# Redesigning an antibody Fv against a clostridial resolvase domain protein

The starting design was an antibody Fv modelled against a mostly helical face of a resolvase domain protein from Clostridia.

Target sequence: MVQQKRAWLYCRIDAPEDKQGSLKGQEKELIDYAEQMGFEIIGISRDIGSGLNFKRNGIAEVSAAAAMGRMDALLITNISRIGRDTGKTIRFITMLYKMGIRIYSPAEGEIAALANEHNPFNKVQG

Starting design: VH: QITLKESGPTLVKPTQTLTLTCTVSGFSVSHAFMHWIRQPPGKALEWLGVIYHHGNTDYNAAFMSRLTITKDNSKNQVVLTMNNMDPVDTATYYCARWELFAFNLDYWGQGTLVTVSS VL: DIQMTQSPSSLSASVGDRVTITCKASQDIDDFVAWYQQKPGKAPKLLIYDADTRHTGVPDRFSGSGYGTDFTFTISSLQPEDIATYFCQQGDVDTITFGQGTKLEIK

Numbering is sequential along each chain, not by an antibody scheme. Binder residues carry VH or VL, and unprefixed residues belong to the target. All structures and outcomes described here were predicted by computation, not measured.

CDR-H3 covered a hydrophobic patch around target M95 and M99, with VH F101 also reaching S63, A66, F92 and L96. CDR-H2 hydrogen-bonded to K98 and M99, and VH D58 formed a salt bridge with K98. VL D31, VL D52 and VL D92 paired with K88, K55 and R91 respectively, while VL F32 lay against G87, K88 and R91.

## Trial 1: VH S30T/H53N and VL D92Y

Relative to the starting design, VH S30T/H53N with VL D92Y did not appreciably alter the predicted association. VH position 30 made no stable contact with either side chain. VH N53 still touched M99 but lacked the histidine's hydrogen bond to its backbone, and VL Y92 replaced the R91 salt bridge with packing. The pose shifted, bringing VH H31 against M68 and parting VL D52 from K55. Gains and losses may have cancelled, and the set was not kept.

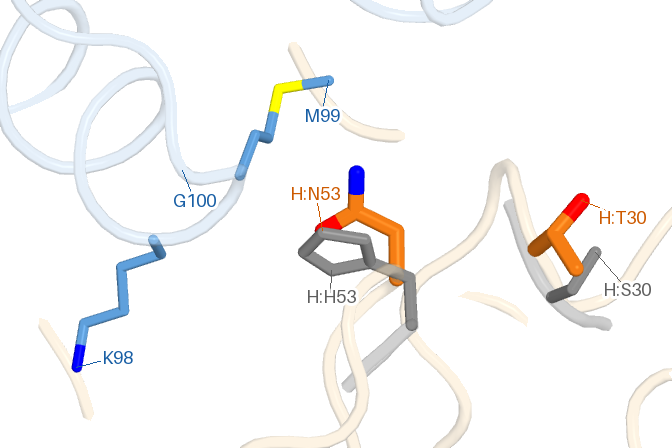
VH H53N and VH S30T with target K98, M99 and G100, showing old side chains in gray, new ones in orange and target residues in blue. Throughout, dashed lines are the polar contacts of just the one model drawn; some don't hold up in repeat predictions, and the text doesn't count them.

## Trial 2: VH L100V

Once VH L100V was introduced, the Fv was predicted to bind neither more tightly nor more weakly. The shorter CDR-H3 side chain still met M95 and M99 but no longer reached A67, which suggests that this last contact contributed little. The leucine stayed.

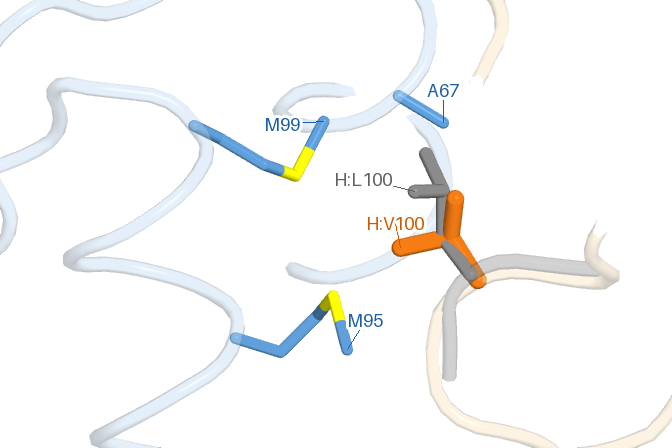
VH L100V with target A67, M95 and M99.

## Trial 3: VH H53N

Compared with the starting design, VH H53N alone was predicted to bind better. The asparagine again rested on M99 without the backbone hydrogen bond, and neighbouring VH H54 gained contact with M99. However, the hydrogen bond from VH Y52 to K98, the contact of VH F101 with A66 and the salt bridge from VL D52 to K55 disappeared, so the contacts do not readily explain the gain. This became the best design so far.

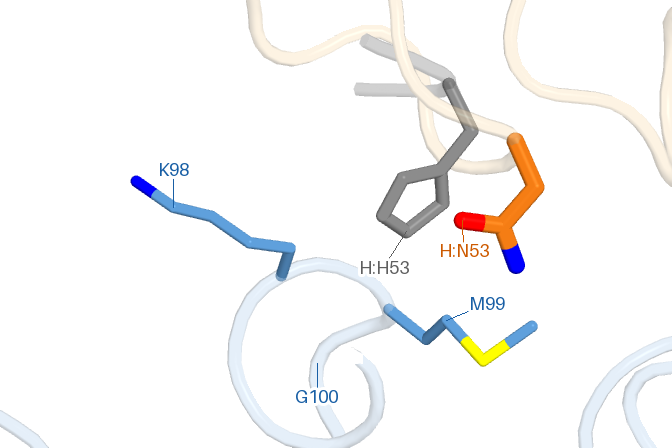
VH H53N with target K98, M99 and G100.

## Trial 4: VH W98V

Predicted binding deteriorated after VH W98V. The CDR-H3 tryptophan had leaned on M95, whereas valine made no lasting target contact. The pose shifted, and a new salt bridge between VL D50 and R91 apparently did not compensate. The large ring may both cover the methionine and support the loop, and it was retained.

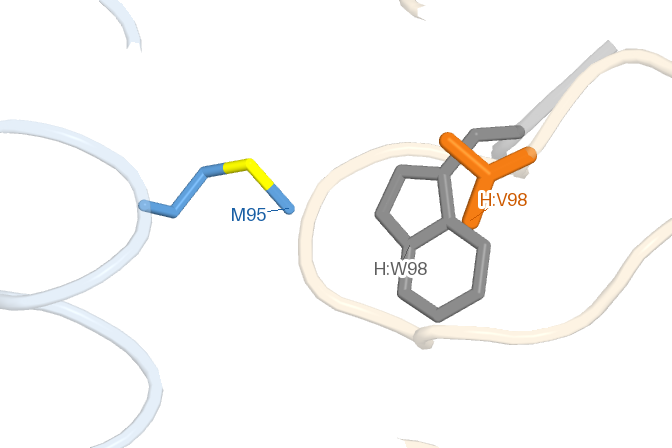
VH W98V with target M95.

## Trial 5: VH F101Y and VL F32W/D92K

For VH F101Y with VL F32W/D92K, the computed verdict was a large loss. VH F101 had contacted S63, F92, M95, L96 and M99, but in the shifted pose the tyrosine kept only S63. VL W32 touched G87 instead of K88 while staying on R91, and VL K92 lost the aspartate's marginal contact with R91. A hydroxyl may be costly in the hydrophobic patch, and a lysine may be repelled by R91, but no single substitution can be blamed. None was kept.

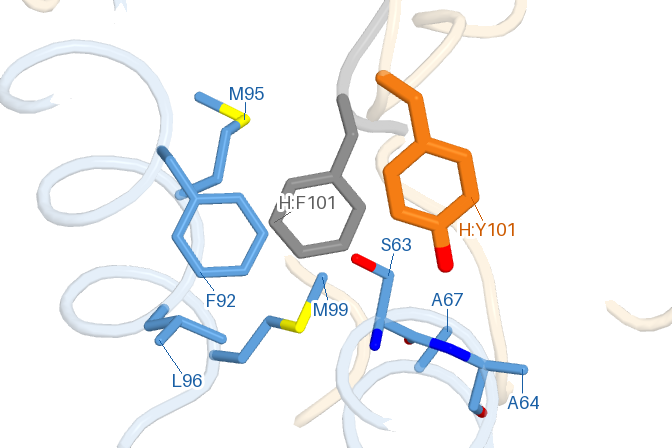
VH F101Y with target S63, F92, M95, L96, M99 and nearby residues.

## Trial 6: VL V93T

Relative to the best design so far, VL V93T left the modelled association about the same. The CDR-L3 valine had touched M95 and K98, while the similarly sized threonine touched only M95. The salt bridge from VL D31 to K88 also disappeared, with no evident net cost. The substitution was not adopted in this trial.

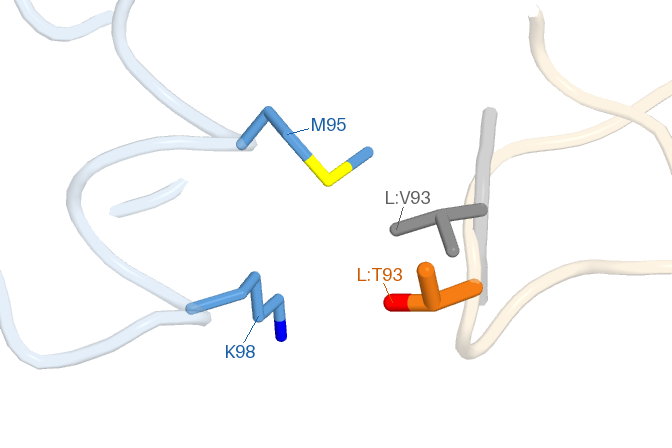
VL V93T with target M95 and K98.

## Trial 7: VL D92E

With VL D92E in place, the Fv was expected to be neither a tighter nor a weaker binder. Aspartate had only grazed R91, whereas the longer glutamate lay against it and formed a salt bridge. The cost of desolvating and ordering a flexible charged side chain may have offset that pairing. The design stayed as it was.

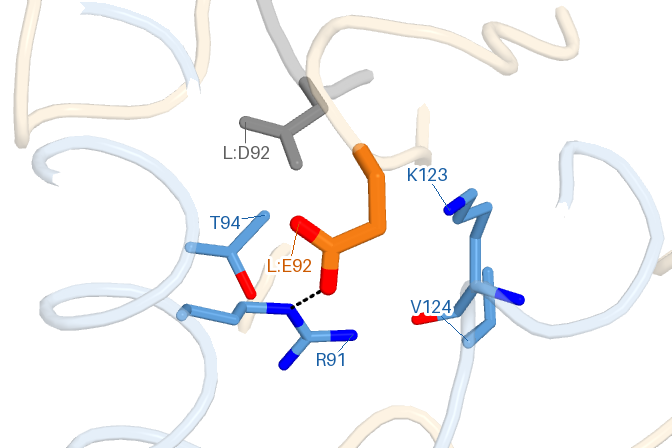
VL D92E with target R91, T94, K123 and V124.

## Trial 8: VL V93Y

Against the best design so far, VL V93Y was predicted to bind worse. Tyrosine kept the contacts with M95 and K98 and added T94, so the contacts alone do not explain the loss. Since threonine had been tolerated, the site may suit a small side chain better than a bulky ring. The tyrosine was dropped.

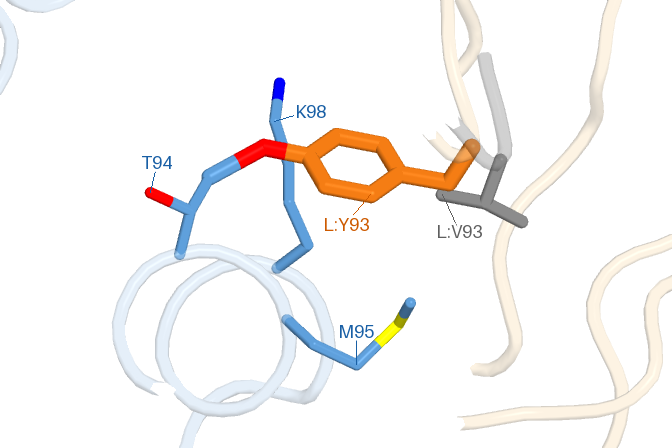
VL V93Y with target T94, M95 and K98.

## Trial 9: VH H54N

Modelled binding improved after VH H54N. The histidine had hydrogen-bonded to the K98 backbone and rested on M99. Asparagine did both and also bonded to the M99 backbone. As the pose shifted, VH N53 gained hydrogen bonds to the backbone of A66 and A67, and VH H31 met A67, although VH F33, VH L100 and VH F101 lost some packing. Compact amides seem to fit the backbone here better than histidine rings. The best design so far now carried VH H53N/H54N.

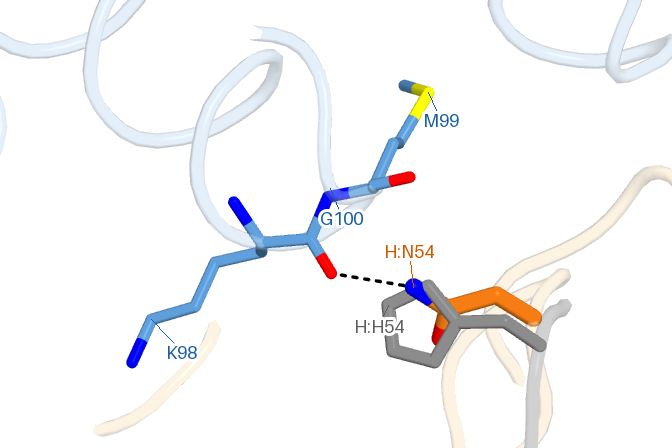
VH H54N with target K98, M99 and G100.

## Trial 10: VH F101L and VL D92Y/V93T

For VH F101L with VL D92Y/V93T, the computed verdict was a gain. In a shifted pose, VH L101 kept S63 and F92 but left M95 and M99 for F54, I59 and A60. VH F103 likewise traded M95 for F54. VL Y92 made a backbone hydrogen bond with R91 where the aspartate had only packed, and VL T93 brushed R91 where the valine had brushed K98. Hydrogen bonds also formed from VL T53 to K55 and from framework residue VL Y67 to D85.

Leucine may have let CDR-H3 settle into an adjacent hydrophobic site, but its effect was not isolated. All three substitutions were carried forward.

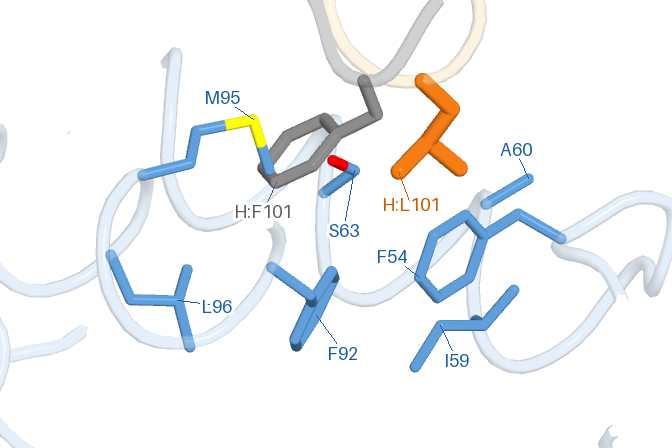
VH F101L with target F54, I59, A60, S63, F92, M95 and L96.

## Trial 11: VL F32R

Relative to the best design so far, VL F32R weakened the predicted association. The CDR-L1 phenylalanine had lain against K88 and R91, whose long side chains offer surface for a ring. Arginine still touched K88 but lost R91, and VH F103 came away from F54. Placing a positive charge close to K88 probably added repulsion. The phenylalanine stayed.

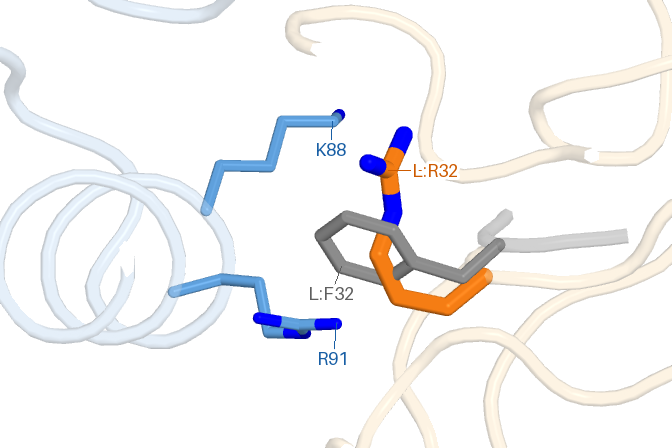
VL F32R with target K88 and R91.

## Trial 12: VH D58H

Once VH D58H was introduced, the Fv became a far weaker binder in the prediction. The CDR-H2 aspartate had formed a salt bridge with K98, while histidine found no stable partner. VL Y67 also lost its hydrogen bond to D85, and VL F32 gained contact with G87. The missing charge pair is the likeliest cause, and the aspartate was retained.

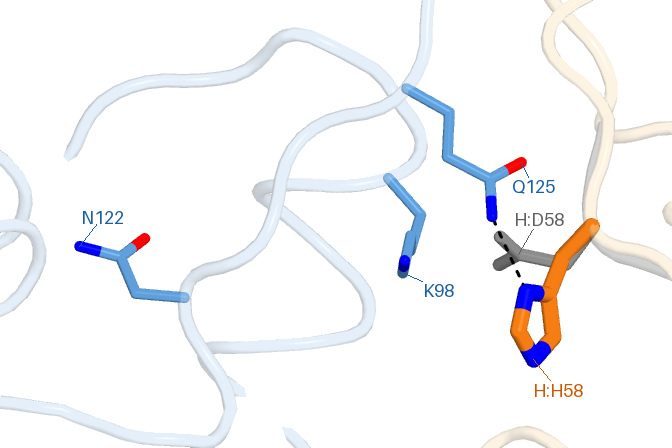
VH D58H with target K98, N122 and Q125.

## Trial 13: VL G91S

VL G91S was predicted to bind about as well as the best design so far. Serine preserved the glycine's backbone hydrogen bond with R91, an interaction that needs no particular side chain. VL F32 gained G87, while VL Y92 and VL Y67 lost their hydrogen bonds to R91 and D85, suggesting that neither bond was essential. The substitution was not kept.

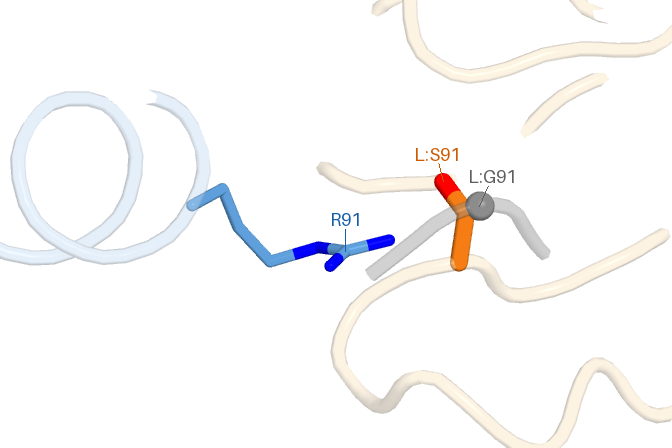
VL G91S with target R91.

## Trial 14: VH L105F

Computed binding remained comparable after VH L105F. Neither side chain at this CDR-H3 position engaged the target consistently, which probably explains the tolerance. The only contact change was that VL F32 reached G87. The leucine stayed.

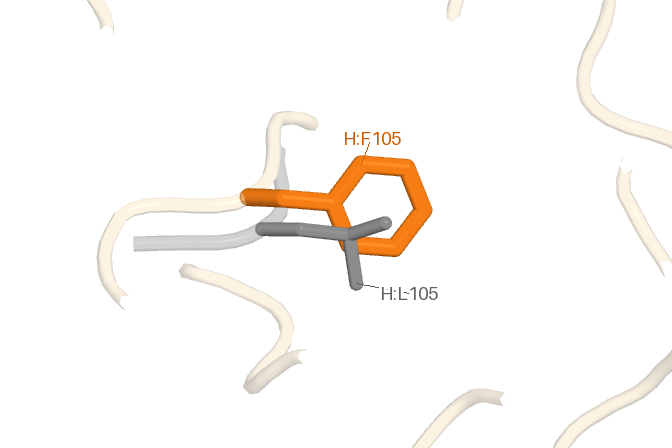
VH L105F, with no target residue near enough to be drawn.

## Trial 15: VH Y59N

For VH Y59N, the predicted verdict was neutral. Although this CDR-H2 position adjoins VH D58, neither tyrosine nor asparagine held a contact with the target, so removing the ring apparently cost the interface little. The substitution was not kept.

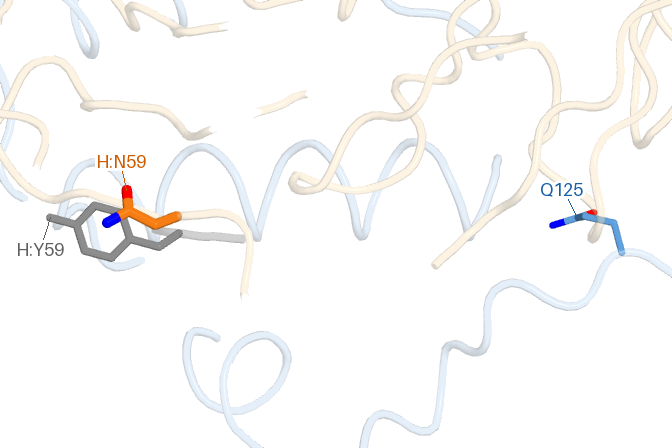
VH Y59N with target Q125.

## The final design

The overall best design came from trial 10 and carried VH H53N/H54N/F101L and VL D92Y/V93T. It was predicted to bind far better than the start, and its interface was modelled with confidence.

Final design: VH: QITLKESGPTLVKPTQTLTLTCTVSGFSVSHAFMHWIRQPPGKALEWLGVIYNNGNTDYNAAFMSRLTITKDNSKNQVVLTMNNMDPVDTATYYCARWELLAFNLDYWGQGTLVTVSS VL: DIQMTQSPSSLSASVGDRVTITCKASQDIDDFVAWYQQKPGKAPKLLIYDADTRHTGVPDRFSGSGYGTDFTFTISSLQPEDIATYFCQQGYTDTITFGQGTKLEIK

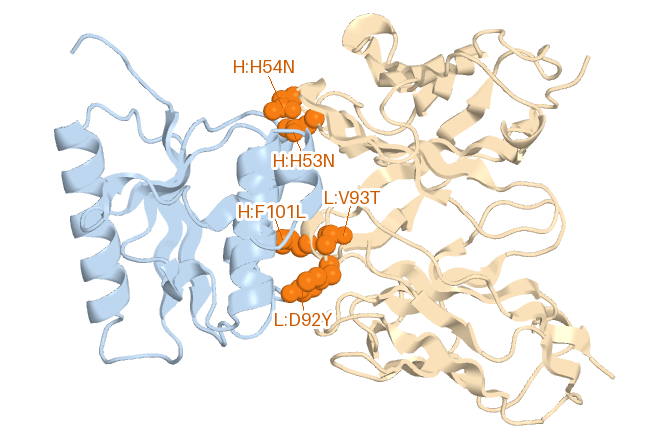
The whole final complex, with the target in pale blue, the binder in pale orange and side chains that differ from the start as orange spheres.

## What this target wants from a binder

The predictions favored an acidic side chain at VH 58 to pair with K98, and asparagines at VH 53 and VH 54 to bond with the backbone of A66, A67, K98 and M99. In CDR-H3 they favored hydrophobic residues: tryptophan at VH 98, leucine or valine at VH 100 against M95, and leucine at VH 101 against F54, I59 and F92, the last tested only alongside VL D92Y/V93T.

Around the basic K88 and R91, the favored design offered a neutral ring at VL 32, the acids VL D31 and VL D94, and backbone hydrogen bonds from CDR-L3. The changes tried at VH 59, VH 105 and VL 91 made little predicted difference.

The predictions argued against removing the charge at VH 58, shrinking VH 98, placing a positive charge at VL 32 or putting a bulky ring at VL 93. VH F101Y with VL F32W/D92K was strongly disfavored as a set.